Side-chain edits in a nanobody designed against a YtkA-like domain

The target was a YtkA-like domain-containing protein from Paenibacillus ginsengarvi.

Target sequence: MYAVSIESPEQIKIKEVFSMTATLLNSSSNRVAIRHASKLFKFIIKDSKGKRVNVIAMADVGKVGPFGTNETLTEQYEYKLESPGQYEVSAIAVFQIGDGEHQENYELETNKLVIEVMR

Starting nanobody, numbered sequentially along the chain: QVQLVESGGGLVRTGGSLRLSCAASGSFSRFASRKWYRQAPGLQREWIATILIGGNVNYASSVEGRFTGSRENEETVYLYLNNLEPEDTAVYYCEVRTIVDNQSYWGQGTQVTVSS

Computed backbone of the complex, before any changes:
Amino acid sequence: MYAVSIESPEQIKIKEVFSMTATLLNSSSNRVAIRHASKLFKFIIKDSKGKRVNVIAMADVGKVGPFGTNETLTEQYEYKLESPGQYEVSAIAVFQIGDGEHQENYELETNKLVIEVMR
Amino acid sequence: QVQLVESGGGLVRTGGSLRLSCAASGSFSRFASRKWYRQAPGLQREWIATILIGGNVNYASSVEGRFTGSRENEETVYLYLNNLEPEDTAVYYCEVRTIVDNQSYWGQGTQVTVSS
Repeated sequence: MYAVSIESPEQIKIKEVFSMTATLLNSSSNRVAIRHASKLFKFIIKDSKGKRVNVIAMADVGKVGPFGTNETLTEQYEYKLESPGQYEVSAIAVFQIGDGEHQENYELETNKLVIEVMR
Repeated sequence: QVQLVESGGGLVRTGGSLRLSCAASGSFSRFASRKWYRQAPGLQREWIATILIGGNVNYASSVEGRFTGSRENEETVYLYLNNLEPEDTAVYYCEVRTIVDNQSYWGQGTQVTVSS
């Protein structure tokens, strides 16, 4: 079993660079091989109308590594919002577990948080 | 499973300082976040700071520059309260959230009273 979460500030000012952190946990009893693109997480920021405001480009270079029991993999993402209001944030981990013909594909979405952007 | 104990509250004069601590114990998995909140009588609970898993700390504008959060280890975080004002009088709470099931755990709070 694998779990994902995101954390962010609850309040920021417009044009202030802020950081979000997304984390993937191996809560299984198994040490595994994990594969993913250059980034593990696709961060999603939506405005109050549900429109996505950020774009993430990924290189086609993949990464492979061990992923032990109770180990975490963490990514940070910085952004700056130009308009005040409420924004919803989340992230999607996209990765594969295992080798060869027995690879399992995962696409896990984190909790959703609201950031209040103030003048 | 997770038990939180805040400590370090007390009575202090305007302009004074306190260090609050939040200690987690019990049987627990990895934490996603550690947050500080406060609640004054008759008001809604107010977010103050979030200590991120990477060590960075985000602050509410009401306390930025006066309060400092820090992480000692997985179990323990601090909140340094400086240049306290009577408006900072409140019960201060610590919250943790586990990664595995996104569960929140809260302490009972520690009272901070700032006198003129």

All structures and binding effects described here were computed rather than measured.

The first trial, A32G in CDR1, was predicted to boost binding over the starting design. The binder's Ala32 had only grazed target Ser5 and Glu7, and glycine kept just the light touch on Glu7. The larger changes lay elsewhere: the binder's Phe28 backbone gained a hydrogen bond to target Asn70, Arg30 gained one to Thr72, and Val100 settled against Leu25. Meanwhile the binder's Lys35 and Arg97 lost their salt bridges to Glu7, and Arg97 also released the backbone of target Ile6. Glycine may have given the loop freedom to seat differently. This design became the reference, the best so far and the basis for further edits.

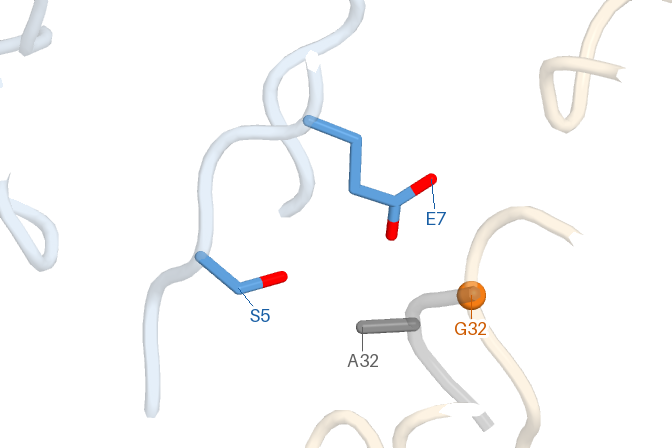
A32G is shown beside target Ser5 and Glu7, with the old side chain in gray, the new one in orange and target residues in blue. The close-ups each come from a single predicted structure, whose polar contacts are dashed; the description keeps to bonds found in a majority of the models.

In trial 2, R30G/S33T/T50V was predicted to diminish binding sharply, and no reliable complex could be modelled. In CDR1, Arg30 had lain against target Leu25 and hydrogen-bonded to Thr72 and the Asn70 backbone, while Ser33 had bonded to Glu7. Thr50 in CDR2 had only skimmed target Ser8 and Pro9. Removing the long arginine and adding a branch beside Glu7 were both plausible costs, but their effects could not be separated. The reference stood.

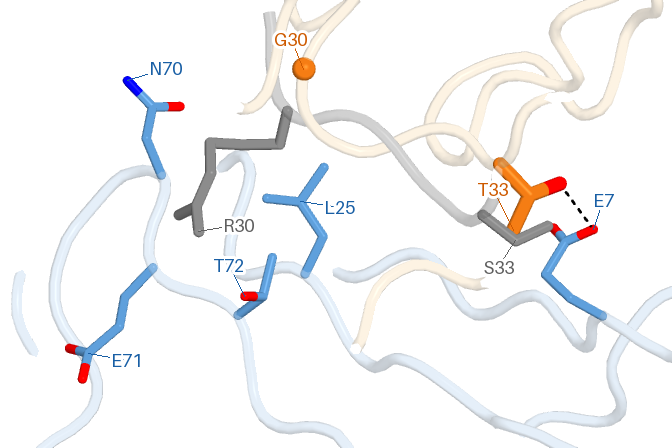
R30G and S33T are shown with target Glu7, Leu25, Asn70 and Thr72.

Trial 3 combined L52H/N56I/N102Q and gave a large predicted boost in binding. In CDR2, Leu52 had rested on target Glu7, Ser19 and Thr21. Histidine rested on Glu7, Met20 and Thr21 and added a hydrogen bond to Thr21, as a ring with polar nitrogens can on a partly polar strand surface. Ile56 replaced the asparagine's hydrogen bonds to target Ser19 and Gln76 with nonpolar contact, and in CDR3 the longer Gln102 added a hydrogen bond to target Asn111. Nearby, the binder's Thr50 bonded to the Ser8 backbone, and Ile53 bonded through its own backbone to Glu7 and met Thr23, although CDR1 lost its recent links to Asn70 and Thr72. All three edits passed into the new reference, with the credit shared.

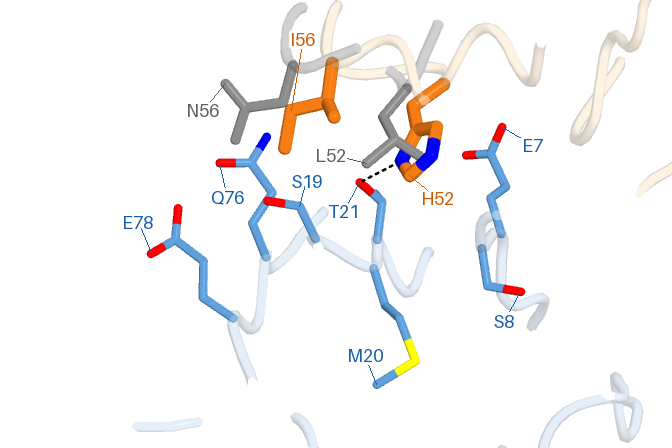
L52H and N56I are shown with target Glu7, Ser19, Met20, Thr21 and Gln76.

Predicted binding was essentially unchanged by I99L in trial 4. Ile99 in CDR3 had covered target Ala3 and Leu25, whereas leucine reached only Leu25. This small hydrophobic patch seemed to accept either isomer, and isoleucine was retained.

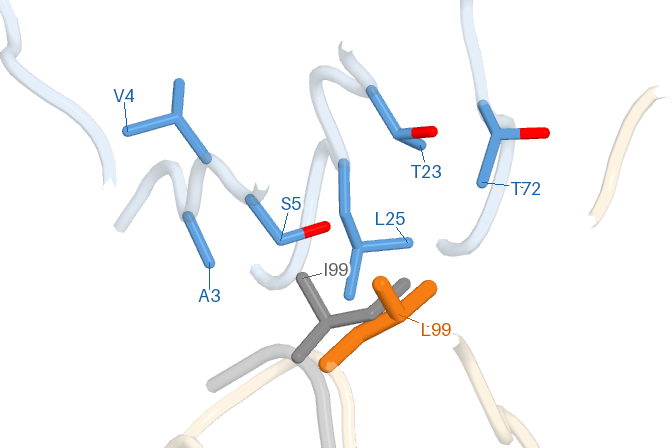
I99L is shown with target Ala3, Thr23 and Leu25.

G32Y/N58D/I99Y, in trial 5, was expected to diminish binding greatly and yielded no dependable placement on the target. Tyrosines replaced both the binder's Gly32, next to target Glu7, and Ile99, over Ala3 and Leu25. In CDR2, Asn58 had leaned on target Pro9 and bonded to the Ser19 backbone, and aspartate lacks an amide that can donate such a bond. Crowding, or added negative charge near an acidic surface, could have been responsible. None of the edits was kept.

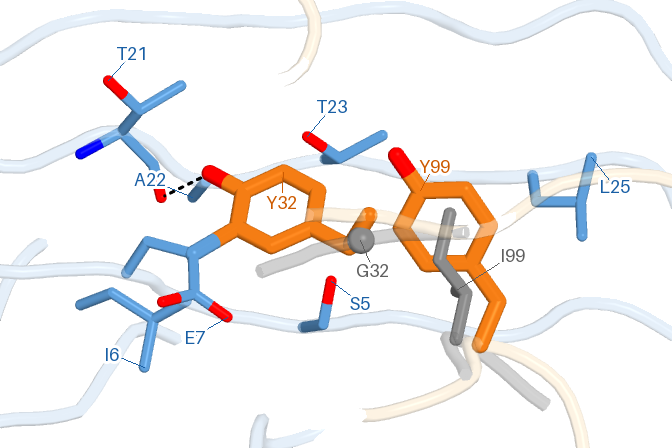
I99Y and G32Y are shown with target Ser5, Glu7, Thr23 and Leu25.

Trial 6 introduced R30K/S33G, which was predicted to boost binding. Like the arginine, Lys30 lay along target Leu25 and bonded to the Asn70 backbone, though it no longer packed against Asn70. Where Ser33 had pressed on target Glu7, Gly33 formed a backbone hydrogen bond to it, and the binder's Ile53 also closed against Glu7. Removing the serine side chain may have let this glutamate nestle closer to the binder's main chain, but neither edit was tested alone. The pair was carried forward as the reference.

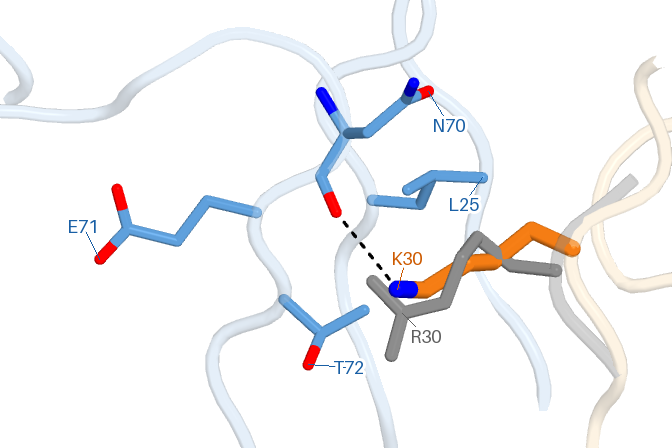
R30K is shown with target Leu25, Asn70 and Thr72.

A steep fall in predicted binding followed K35R/T50P/I56A in trial 7. The binder's new Arg35 kept the lysine's salt bridge to target Glu10 and added another to Glu7, along with a hydrogen bond to the Ser8 backbone. However, Pro50 lacked the hydroxyl that had held Ser8, and Ala56 gave up Ser19 and Gln76 for a backbone bond to Glu78. The binder shifted, bringing Asn58 to target Ile12, Val17 and Phe18 while separating Lys30 from Leu25, Gly33 from Glu7 and His52 from Met20. The extra charge pairing apparently could not offset the disturbed fit, and the reference was kept.

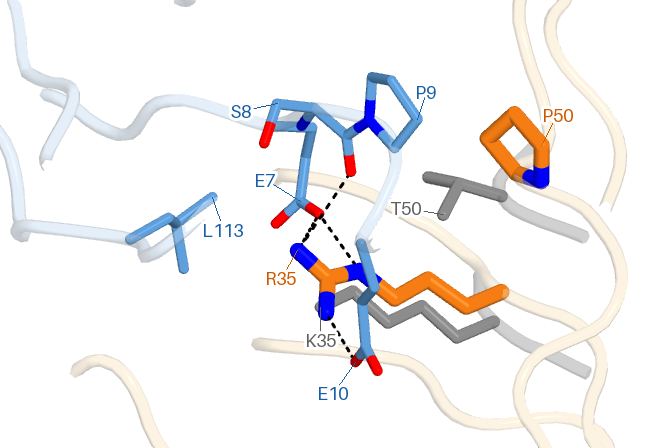
K35R and T50P are shown with target Glu7, Ser8, Pro9 and Glu10.

In trial 8, H52L/Q102N was predicted to diminish binding severely. Both edits restored starting residues, and the nanobody docked in a different way. Leu52 met the target's Arg35 and Gln103, in place of the histidine's partners Glu7, Met20 and Thr21, while Asn102 had no lasting contact where glutamine had held target Asn111. The pair was discarded.

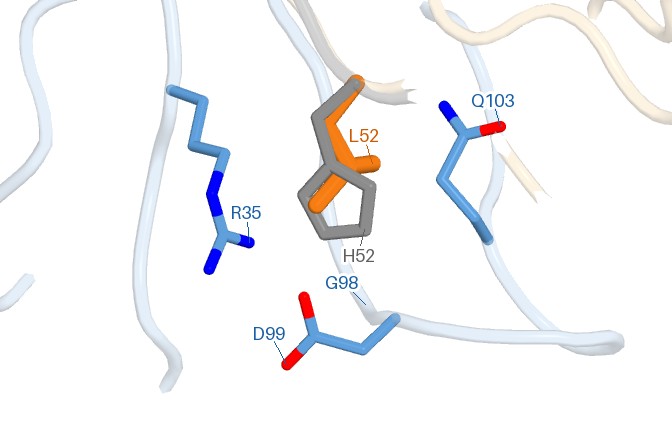
H52L is shown with target Arg35, Asp99 and Gln103, with the old binder laid onto the new pose.

H52L alone, in trial 9, also diminished predicted binding by a wide margin. Leu52 again moved to the target's Arg35 and Gln103, so losing the histidine was enough to displace the binder even with Gln102 present. Its hydrogen bond to Thr21 probably helped to fix the position. Leucine had been compatible with the original site in the starting design, which suggested that the need for histidine depended on the other accumulated edits. His52 stayed.

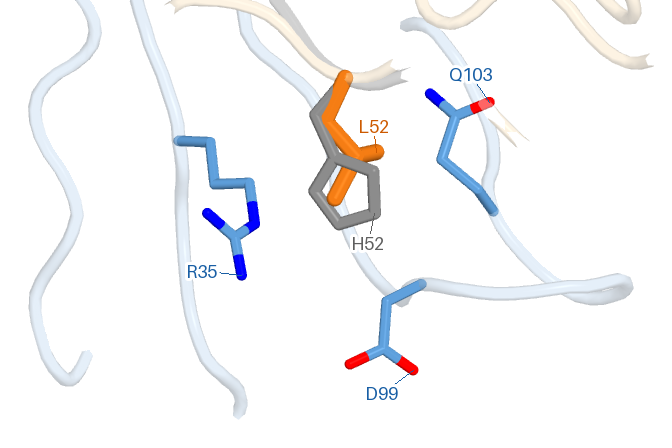
H52L is shown near target Arg35, Asp99 and Gln103, with the old binder superimposed on the new pose.

Trial 10 tested N58Y, and the predicted effect was to diminish binding substantially. Tyrosine preserved the contact with target Pro9 and a bond to the Ser19 backbone, and it also reached Phe18. The binder's Lys30 and His52 picked up contacts with Asn70 and Ser8, respectively. Yet framework Tyr37 stopped packing against target Glu10, framework Trp47 left Pro9, and Thr50 lost its bond to Ser8. The bulky ring may have wedged the binder away from this target loop. Asparagine was retained.

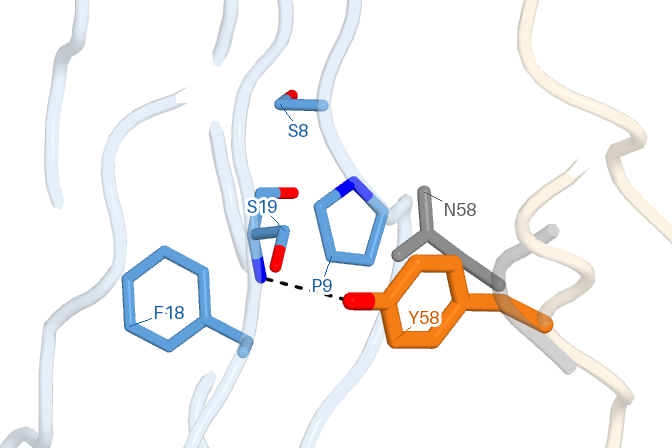
N58Y is shown with target Ser8, Pro9, Phe18 and Ser19.

With H52R in trial 11, predicted binding was again greatly diminished. Arginine still touched target Glu7 and bonded to Thr21, and it added hydrogen bonds to the side chain and backbone of Ser19. It lacked the histidine's packing on Met20 and Thr21, however, and the binder's Tyr37, Trp47 and Thr50 lost the same contacts as in the previous trial. Together with the leucine result, this suggested that position 52 needed a compact shape as well as hydrogen bonding. The reference was unchanged.

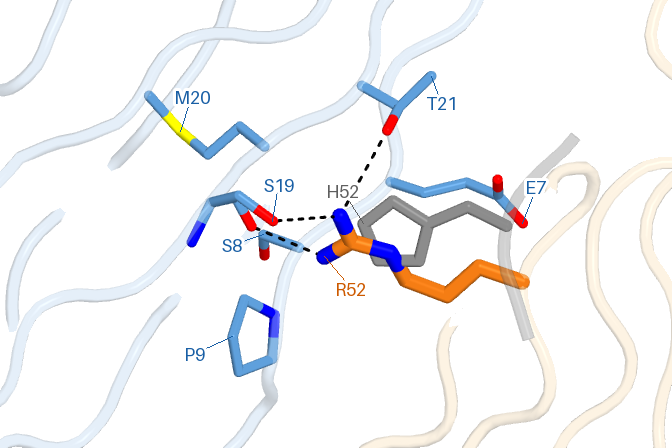
H52R is shown with target Glu7, Ser19, Met20 and Thr21.

G33A/I53V, in trial 12, was predicted to diminish binding, though less drastically. Both binder positions kept their backbone bonds to target Glu7. Ala33 added a methyl group against that glutamate, the shorter Val53 no longer reached Thr23, and Lys30 regained contact with Asn70. Either slight crowding at Glu7 or the lost cover on Thr23 could explain the decline, and neither edit was adopted.

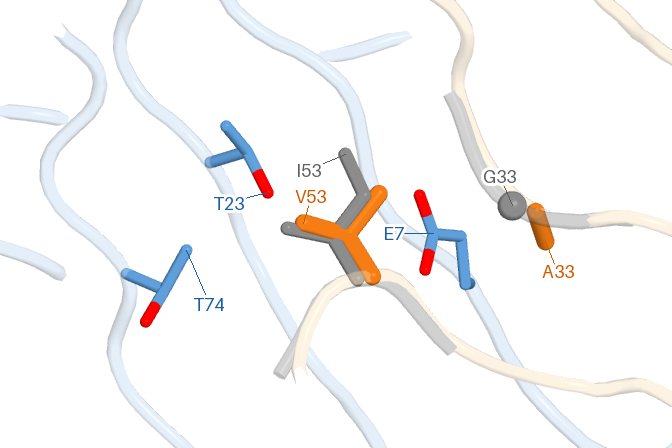
I53V and G33A are shown with target Glu7, Thr23 and Thr74.

For G32T/G33Y/Q102T in trial 13, the prediction was a major loss of binding, with no credible docked structure. The binder's adjacent glycines had sat beside target Glu7, with Gly33 bonded to it, and a branched residue followed by an aromatic one may not have fitted there. Threonine at 102 was also probably too short to reproduce the glutamine's bond to target Asn111. The combination was set aside.

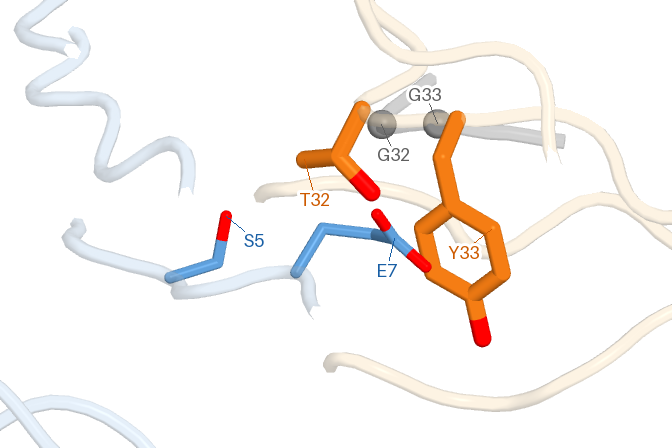
G33Y and G32T are shown with target Ser5 and Glu7.

Trial 14, K30I/H52F, was likewise predicted to diminish binding heavily and left the binder's placement unresolved. Isoleucine could not supply the lysine's side-chain bond to the backbone of target Asn70. Phenylalanine kept a ring at position 52 but had no nitrogen to bond with target Thr21. The result was consistent with a need for polar groups at these positions, without showing which mattered more, and the reference remained.

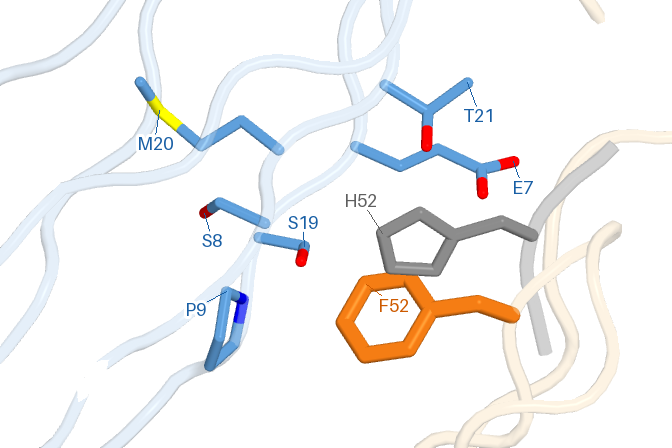
H52F is shown with target Glu7, Ser19, Met20 and Thr21.

In trial 15, K30Q/V100W/Q102L was expected to diminish binding markedly. Gln30 stayed on target Leu25 but lost the bond to Asn70, and Leu102 stayed on target Asn111 without bonding to it. In CDR3, Val100 had brushed target Ala3, Leu25 and Ser27, and the much larger tryptophan merely brushed the first two. Polar anchors thus seemed to have been surrendered for no useful packing, and the edits were dropped.

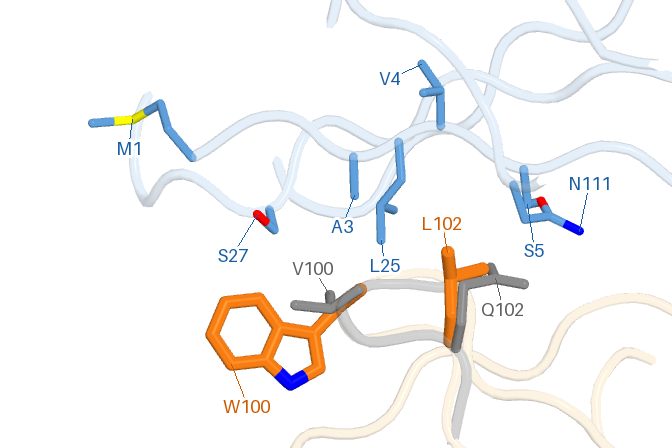
Q102L and V100W are shown with target Ala3, Leu25, Ser27 and Asn111.

The CDR2 edits I51T/I56M/N58L of trial 16 were predicted to diminish binding strongly. Ile51 had been only marginally near target Glu7, but Ile56 had covered Ser19 and Gln76, and Asn58 had engaged Pro9 and the Ser19 backbone. None of the replacements held a stable contact. The binder slid, losing the links from Lys35 to target Glu10, Trp47 to Gln11 and Thr50 to Ser8. Leucine's inability to form the asparagine's hydrogen bond was one possible cause, and the reference was retained.

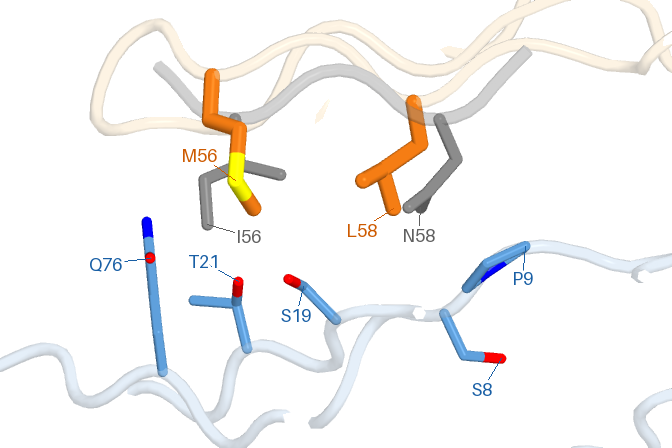
N58L and I56M are shown with target Pro9, Ser19, Thr21 and Gln76.

The best design overall was therefore that of trial 6, carrying R30K/A32G/S33G/L52H/N56I/N102Q. Its interface was modelled with confidence, and it was predicted to bind far better than the starting nanobody.

Final sequence: QVQLVESGGGLVRTGGSLRLSCAASGSFSKFGGRKWYRQAPGLQREWIATIHIGGIVNYASSVEGRFTGSRENEETVYLYLNNLEPEDTAVYYCEVRTIVDQQSYWGQGTQVTVSS

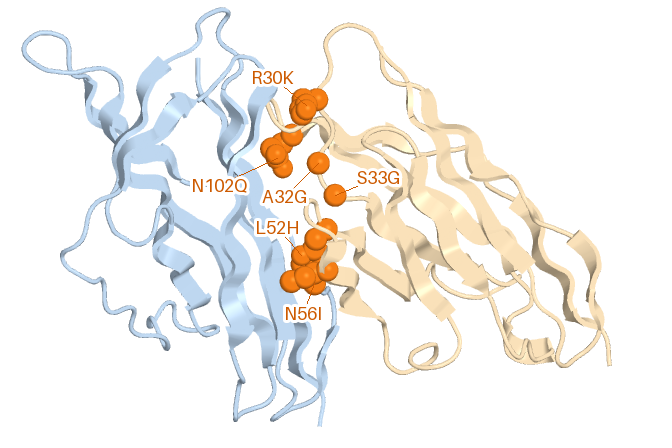
The final complex is shown with the target in pale blue, the binder in pale orange and the side chains that differ from the start as orange spheres.

Against this target, the predictions favored a close fit around Glu7 and the neighboring strand, with glycines at binder positions 32 and 33 and backbone bonds to Glu7 from Gly33 and Ile53. The clearest side-chain preferences were for histidine at 52, packed on target Met20 and bonded to Thr21, and for a compact asparagine at 58, beside Pro9 and Ser19. The target's Ser8 to Gln11 loop was held by the binder's Thr50 hydroxyl, the positive charge of Lys35, and the framework aromatics Tyr37 and Trp47, which were never varied. Also untested was the binder's Glu64, which remained close to the like charge of target Glu16.

Around this center, the favored designs placed medium-sized aliphatic residues at binder position 53 over Thr23, 56 over Ser19 and Gln76, and 99 over Leu25. They used long hydrogen-bonding side chains at the edges, with Lys30 reaching target Asn70 and Gln102 reaching Asn111, although the evidence at these two positions came only from combined edits. The predictions argued against bulk beside Glu7 or Pro9, against replacing polar anchors with purely hydrophobic groups, and against gaining hydrogen bonds or salt bridges at the expense of the surrounding fit.